A leucine on one of the target's helices sits in the thick of the binding site, where the first and second helices of the binder both reach it. Beside it, a run of strands offers methionine, leucine and phenylalanine side chains, with polar residues around the rim. The target is a DUF4252 domain-containing protein from Psychroflexus, and the binder is a 69-residue minibinder with three helices.

Target sequence: MKYLFTTLCLMILVSCSNKQSLQEYLISKDKDANFKTMSVATDLLVPNIEELSTEEQATLKKIKSINVAAMPTDSVNQVAYEKETRQVETILENSTYQTLMKMNADDKGMNLLYIGNDIKIDEVVFYGKSKETGMLVARLNSRDLKPNDLAKLLSMADKLDMSQIENFSENFK

Starting binder: QLAKAALFFKKLAKIFKKISETVKEKLKKADEDEGGSGASLKKLFKEAMNDEDVQELIDEFKNDDGEDQ

The two are predicted to dock like this:
């Protein structure tokens, strides 16, 4: 019995995965000179929140955080581009991610993924890449988000203050 | 140039916005048909991908590099 317990403990230690979460990946890029990172302030996402319906306001409150990391690429940083896209894609190959949409053509791609099931969504990920322009990954962390809520969030883009995202994209100029 | 990255992601945002509008429209129809269960998100995106306007945007995305002179 004593040796069985010890053997079980060793198997648990060997099973310790070195899987980097997407959240850990994004945090690690705050100090990376190749990256521009942004945390979207959810309370500033809609400047006129009172103009939204009660249902729309309730849906927005389900967002816990939105974090974005982007790496523009050019002739100088192609090695970094290949490394970072491989790392993100490895993270997103985890079986917890389910694909909503995937478009790939050569070295261009766009993926929309989520963590969750038919009842609850915990995380939504947008991942875009192009060998000539760079990569962007955005992670939306949520609480009690239902699939219908996600569709509503996605359709509310016209009512969102995109100034935070526009300012972020202009930093690539 | 660095501006290329900004333009690429703006084009992606336009495509995503169109797909999201299509998904929203199909969500409304699904709620009307069954009155509350709501369609699965995967099914809504699958149906949106069959939309002719969405397919046109996808084709533009795949061919964007080869068409500009």
């Amino acid at each position: 019995m004593k040796y069985l317990f010890t053997t079980l403990c060793l198997m648990i230690l060997v099973s310790c995965s070195n899987k980097q979460s997407l959240q850990e990946y994004l945090i690690s890029k705050d100090k990376d000179a190749n990256f521009k990172t942004m945390s979207v302030a959810t309370d500033l996402l809609v400047p006129n929140i009172e103009e939204l319906s009660t249902e729309e306001q309730a849906t927005l409150k389900k967002i816990k955080s939105i974090n974005v990391a982007a790496m523009p690429t050019d002739s100088v940083n192609q090695v970094a581009y290949e490394k970072e896209t491989r790392q993100v894609e490895t993270i997103l190959e985890n079986s917890t991610y389910q694909t909503l949409m995937k478009m790939n053509a050569d070295d261009k791609g766009m993926n929309l993924l989520y963590i969750g099931n038919d009842i609850k969504i915990d995380e939504v990920v947008f991942y875009g890449k192009s060998k000539e322009t760079g990569m962007l990954v955005a992670r939306l962390n949520s609480r009690d988000l239902k699939p219908n809520d996600l569709a509503k969030l996605l359709s509310m883009a016209d009512k969102l203050d995109m100034s935070q995202i526009e300012n972020f994209s202009e930093n690539f100029k | 140039q660095l501006a290329k990255a900004a333009l690429f992601f703006k084009k992606l945002a336009k495509i995503f916005k169109k797909i999201s509008e299509t998904v929203k429209e199909k969500l409304k129809k699904a709620d009307e048909d069954e009155g509350g269960s709501g369609a699965s998100l995967k099914k809504l995106f699958k149906e949106a991908m069959n939309d002719e306007d969405v397919q046109e945007l996808i084709d533009e995305f795949k061919n964007d590099d080869g068409e500009d002179q």

All structures and binding effects here are computed rather than measured, and they may be mistaken. Each round builds on the best design so far. Substituted residues always belong to the binder, and the residues they touch belong to the target.

## Round 1: position 20

As long as glycine stands in place of Ser20, the binder is predicted to outbind the starting design. Serine in the first helix rests on the target's Leu154, whereas glycine only grazes Ala151, Leu154 and Ser155. The binder's Lys17 now leans on Ser155 and Asp158, suggesting that losing a side chain lets the helices fit more snugly. Gly20 is carried forward.

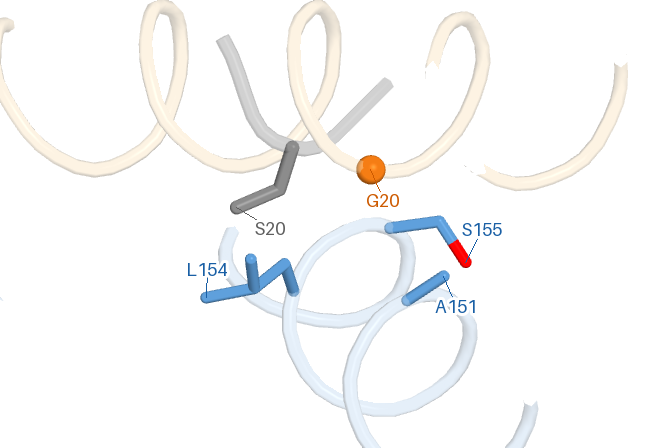
Glycine in place of Ser20 near the target's Ala151, Leu154 and Ser155, with the old side chain gray, the new residue orange and the target's residues blue. In every panel, a dashed line is a polar contact in that particular model; the text goes by what most predictions agree on, which may be fewer bonds.

## Round 2: position 36

When introduced into this binder, methionine in place of Gly36 has little predicted effect on binding. The loop glycine has no steady partner, while methionine lies against Pro147 and Asn148. The binder's Leu27 loses Pro147, however, so one contact may simply replace another. Gly36 stays.

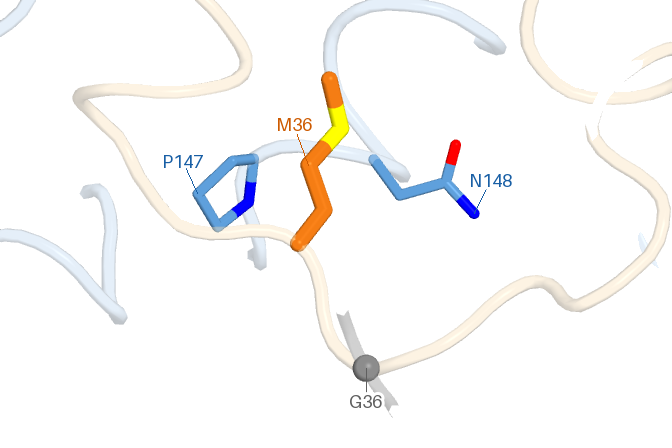
Methionine in place of Gly36 beside the target's Pro147 and Asn148, with the old binder laid onto the new pose.

## Round 3: positions 6 and 61

Methionine in place of Ala6, with tyrosine in place of Phe61, is worth a look, because the pair hardly moves predicted binding. Methionine makes fuller contact with Glu166. Tyrosine, in the third helix, keeps the hold on Met103 and Lys108 and adds hydrogen bonds to the backbone of Gly109 and Lys129. Such bonds may only repay the cost of displacing water. Neither substitution is kept.

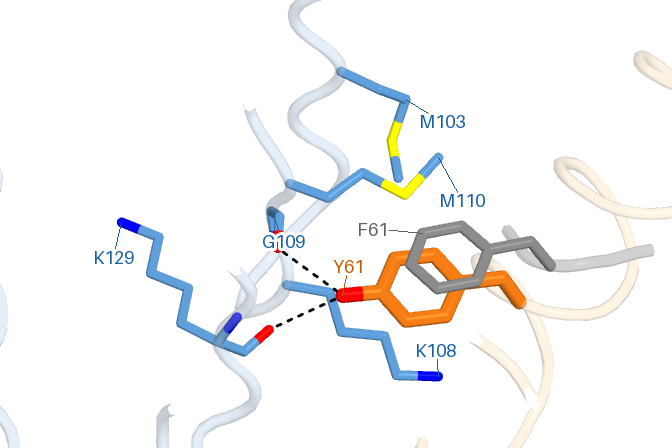
Tyrosine in place of Phe61 among the target's Met103, Lys108, Gly109 and Lys129.

## Round 4: position 20

As far as predicted binding goes, tyrosine in place of Gly20 is severely detrimental. The complex can no longer be modelled with confidence, so there are no new contacts to read. Glycine sits close to Ala151, Leu154 and Ser155, and its advantage over serine suggests a gap far too narrow for a ring. Gly20 stays.

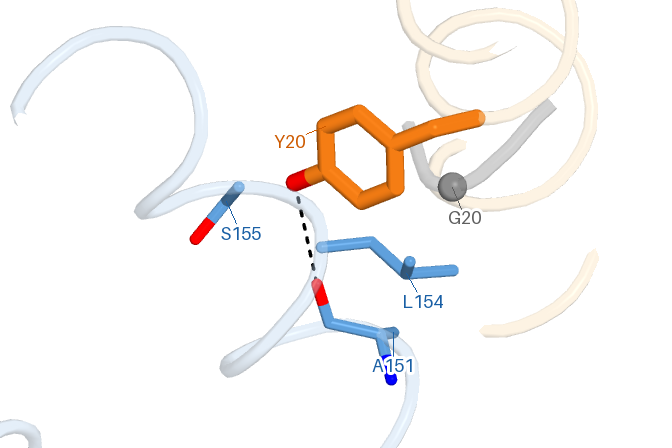
Tyrosine in place of Gly20, with the target's Ala151, Leu154 and Ser155.

## Round 5: position 42

Arginine in place of Lys42 receives a neutral verdict in the prediction. Lysine in the second helix lies against Gln98, while arginine merely brushes Gln98, Thr99, Leu100, Tyr114 and Asp118. Both are long, flexible and positive, which probably makes them interchangeable on this largely polar edge. Lys42 remains.

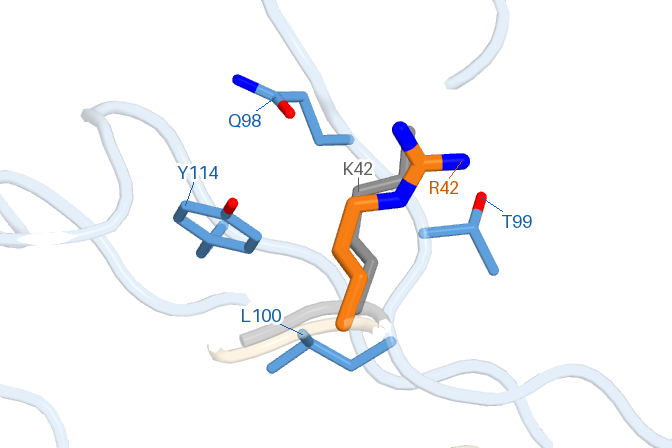
Arginine in place of Lys42 near the target's Gln98, Thr99, Leu100 and Tyr114.

## Round 6: position 42

With phenylalanine in place of Lys42, the binder is expected to underperform the best design so far. The ring gives up Gln98 and scarcely reaches Thr99. It apparently finds nowhere to bury itself, whereas lysine and arginine are comfortable in water. The substitution is dropped.

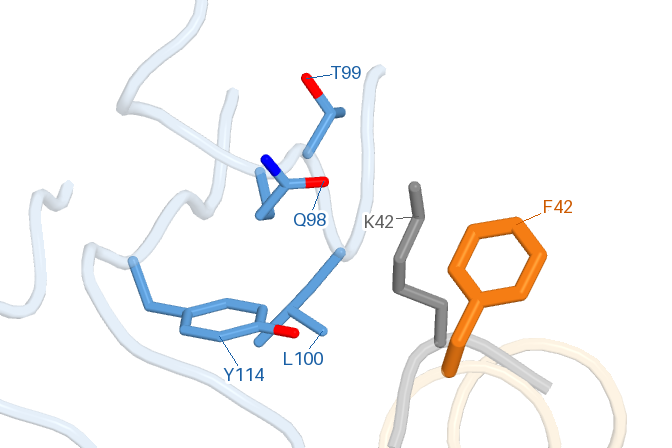
Phenylalanine in place of Lys42 near the target's Gln98, Thr99, Leu100 and Tyr114.

## Round 7: positions 16 and 23

Introduced together, leucine in place of Phe16 and phenylalanine in place of Val23 improve predicted binding. Leucine retains Met110, Phe126 and Leu154 and adds Ala157. Farther along the first helix, valine touches only Ala151, while phenylalanine spreads over Pro147, Leu150 and Ala151. Redistributing the bulk may fit this nonpolar surface better, though neither substitution can be credited alone. Both are carried forward.

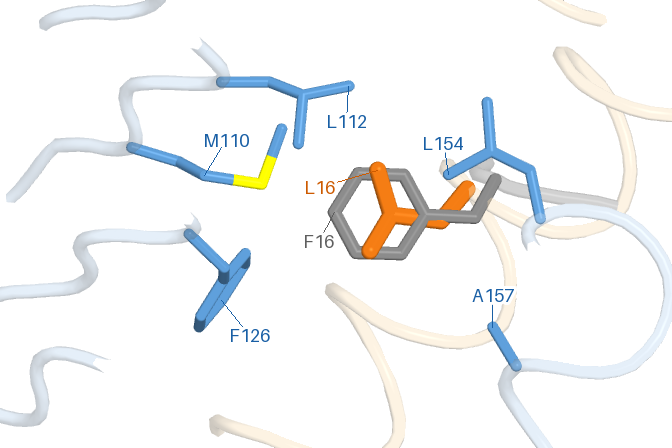
Leucine in place of Phe16 among the target's Met110, Phe126, Leu154 and Ala157.

## Round 8: positions 24 and 38

Leucine in place of Lys24, with isoleucine in place of Gly38, merits a look, because the pair greatly impairs predicted binding. Lysine only skims Asn148 and Ala151, while leucine settles on Ala151 and Lys152. Isoleucine gives a previously unengaged position contacts with Tyr114, Asp118, Ile121 and Pro147, plus a backbone hydrogen bond to Asp118. Meanwhile the binder's Lys17 and Glu21 lose backbone bonds to Leu154 and Ser155. This round cannot assign the blame, and neither substitution is kept.

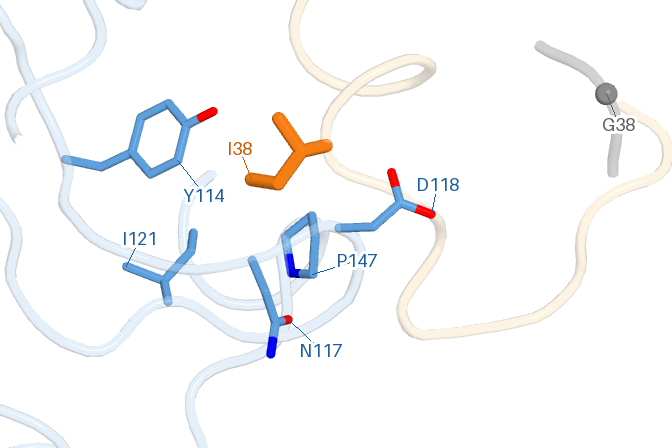
Isoleucine in place of Gly38 among the target's Tyr114, Asp118, Ile121 and Pro147, with the old binder laid onto the new pose.

## Round 9: positions 5 and 38

For binding the target, methionine in place of Ala5 together with isoleucine in place of Gly38 is computed to be beneficial. Alanine hardly touches Thr133, whereas methionine extends to Pro72. Isoleucine, at the start of the second helix, again nestles among Tyr114, Asp118, Ile121 and Pro147 and bonds to the Asp118 backbone. The pose shifts, bringing the binder's Phe23 onto Leu154 and its Lys24 onto Ser155. Nonpolar anchors at opposite ends of the site may account for the gain, but their shares are unknown. Both are carried forward.

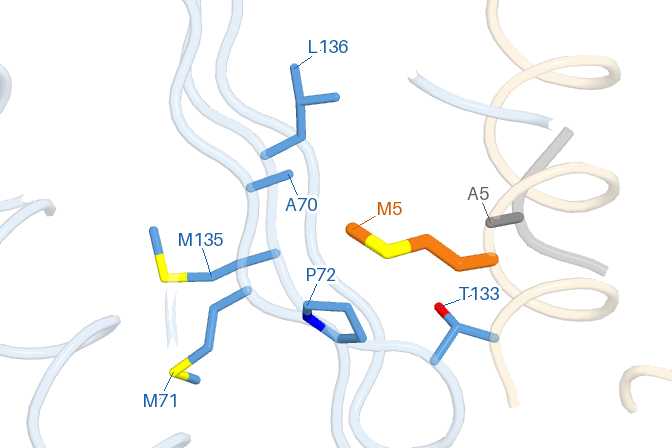
Methionine in place of Ala5 near the target's Pro72, Thr133, Met135 and Leu136.

## Round 10: positions 16 and 41

Phenylalanine in place of both Leu16 and Leu41 draws the verdict of a predicted loss. At 16, the ring adds Met101, Leu154 and Ala157 to Met110 and Phe126. At 41, it keeps Leu100, Pro147 and Leu150 but loses Ala151. The binder's Phe23 also leaves Leu154, so the extra bulk may crowd the core despite the added contacts. Both leucines stay.

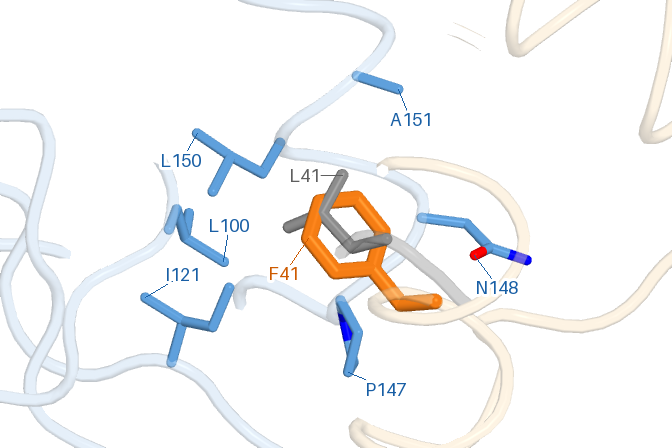
Phenylalanine in place of Leu41 among the target's Leu100, Pro147, Leu150 and Ala151.

## Round 11: positions 24 and 66

As long as it carries leucine in place of Lys24 and phenylalanine in place of Gly66, the binder is predicted to fall far behind the best design so far. Lysine by now rests on Ser155 and forms a salt bridge with Asp158, and leucine trades both for Ala151 and Lys152. In the binder's tail, glycine just brushes Glu132, while phenylalanine reaches Thr133. Suspicion falls on Leu24, shared with round 8. Both substitutions are dropped.

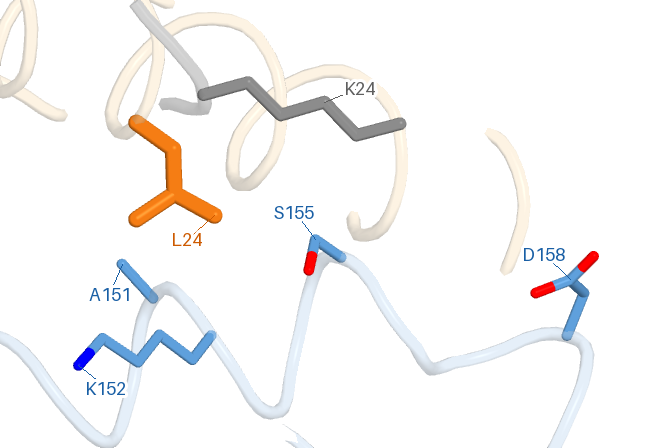
Leucine in place of Lys24 near the target's Ala151, Lys152, Ser155 and Asp158.

## Round 12: positions 30 and 36

In this binder, leucine in place of Ala30 and aspartate in place of Gly36 leave predicted binding about the same. Alanine grazes Asn148, and leucine finds no steady partner. Aspartate turns glycine's faint contacts into firmer ones with Lys146 and Asn148, including a hydrogen bond to the latter's backbone. The binder's Glu34 and Gly35 lose their own bonds to Asn148, so the exchange looks even. Neither is kept.

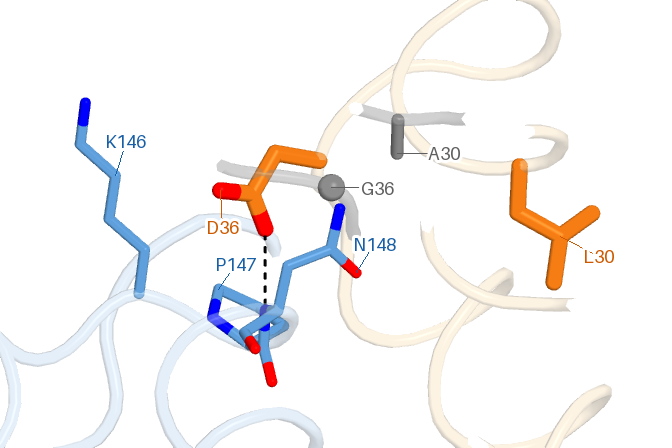
Aspartate in place of Gly36 and leucine in place of Ala30, with the target's Lys146, Pro147 and Asn148.

## Round 13: position 24

Leucine in place of Lys24, on its own, deserves a look, because it sharply impairs predicted binding. Ser155 and the Asp158 salt bridge again give way to Ala151 and Lys152, while the binder's Phe23 loses Leu154 and its Leu27 loses Ala151. The lost charge pair probably matters, but round 8 suffers without that bridge to lose. Leucine takes the same new partners every time, so it may also draw the helix out of its preferred seat. Lys24 stays.

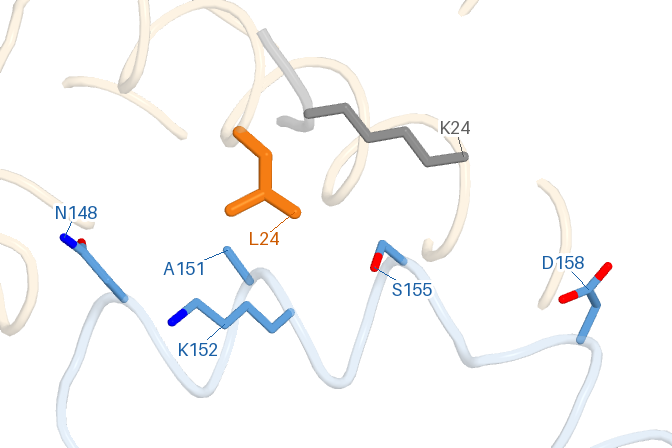
Leucine in place of Lys24 alongside the target's Ala151, Lys152, Ser155 and Asp158.

## Round 14: positions 2 and 42

As far as modelled binding goes, methionine in place of Leu2 with arginine in place of Lys42 is neutral. Methionine keeps Phe172 and Lys173 and adds Pro72. Arginine exchanges lysine's glancing contacts for a hydrogen bond to the Thr99 backbone. Both conservative changes lie at the margins, where extra contacts seem to count for little. Neither is kept.

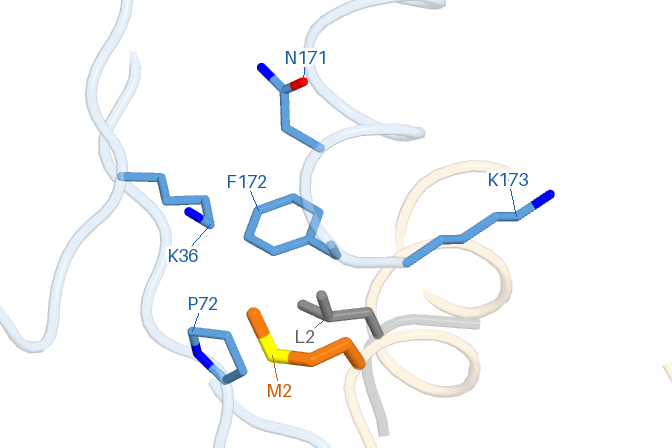
Methionine in place of Leu2 near the target's Pro72, Phe172 and Lys173.

## Round 15: positions 38 and 49

For phenylalanine in place of Ile38 and tryptophan in place of Met49, the computed verdict is a loss. Phenylalanine holds none of isoleucine's contacts, and the backbone bond to Asp118 disappears. Tryptophan keeps Met101 and adds Met103, while the binder's Lys24 cedes its Asp158 salt bridge to Lys17. A ring too large for the niche at 38 is a plausible cause, though tryptophan may contribute. Both are dropped.

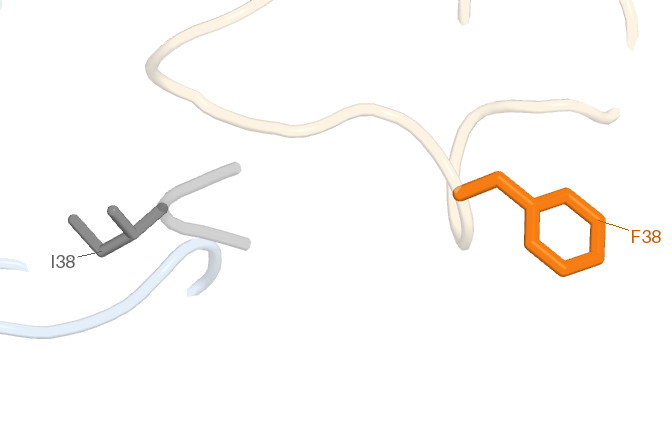
Phenylalanine in place of Ile38, with the old binder laid onto the new pose and no target residue close enough to draw.

## Round 16: positions 38 and 44

With valine in place of Ile38 and phenylalanine in place of Leu44, the binder is expected to track the best design so far closely. Valine loses Ile121 but retains Tyr114, Asp118 and Pro147, with further backbone bonding to Asp118. Phenylalanine firms up leucine's slight contact with Ala151. The niche appears to accept a smaller branched side chain. Neither is kept.

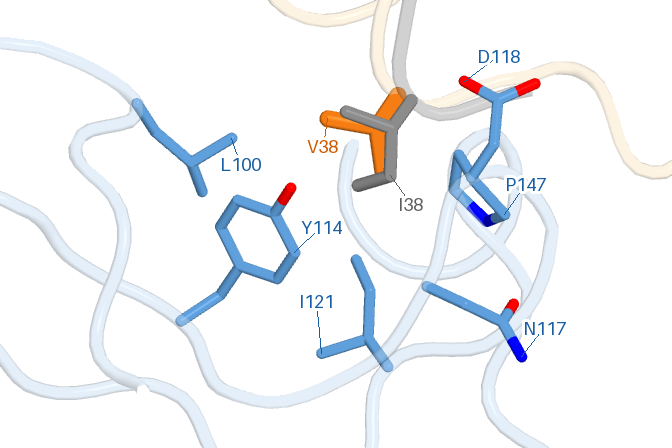
Valine in place of Ile38 among the target's Tyr114, Asp118, Ile121 and Pro147.

## Round 17: positions 38 and 49

When introduced together, valine in place of Ile38 and isoleucine in place of Met49 have no appreciable effect on predicted binding. Valine repeats its contacts from round 16, and isoleucine rests on Met101 just as methionine does. Aliphatic side chains of modest size seem sufficient at both positions. Neither is kept.

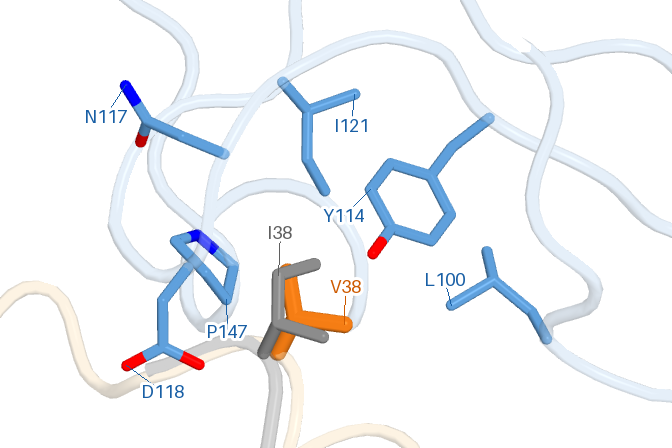
Valine in place of Ile38 near the target's Leu100, Tyr114, Asp118 and Pro147.

## The resulting design

The best design overall comes from round 9 and differs from the start by Met5, Leu16, Gly20, Phe23 and Ile38. It is predicted to bind far better than the starting binder, with a confidently modelled interface.

Final binder: QLAKMALFFKKLAKILKKIGETFKEKLKKADEDEGGSIASLKKLFKEAMNDEDVQELIDEFKNDDGEDQ

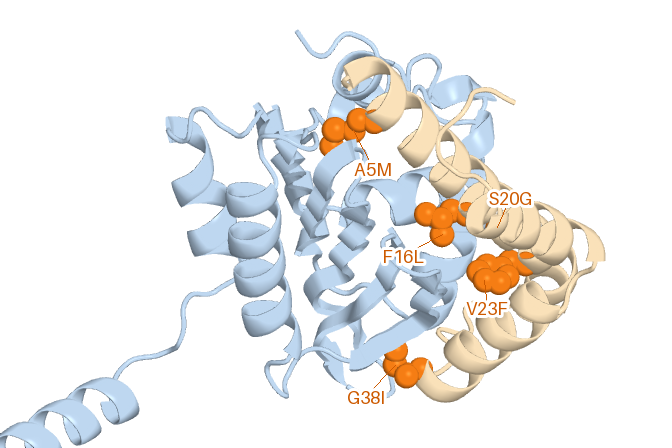
The whole final complex, with the target pale blue, the binder pale orange and the side chains that differ from the start as orange spheres.

## What the target wants

The predictions favor a nonpolar core with carefully sized side chains. The binder's Phe9, Leu12 and Leu16 gather on the target's Phe126, the two leucines also covering Met110. Its Phe23, Leu41 and Phe45 cover the surface around the target's Leu100, Ala151 and Leu154. Farther out, the binder's Met5 meets Pro72, and its Phe8 and Phe61 lie against Lys108.

The models also prefer glycine at binder position 20, close to the target's helix, and lysine at 24, within reach of Asp158. Position 38 suits isoleucine or valine against the target's Tyr114 and Pro147, and position 42 suits lysine or arginine.

The predictions argue most strongly against tyrosine at 20 and leucine at 24. They also disfavor phenylalanine at 42, and paired aromatic substitutions at 16 and 41 or at 38 and 49. Extra contacts from loop position 36 bring no predicted gain.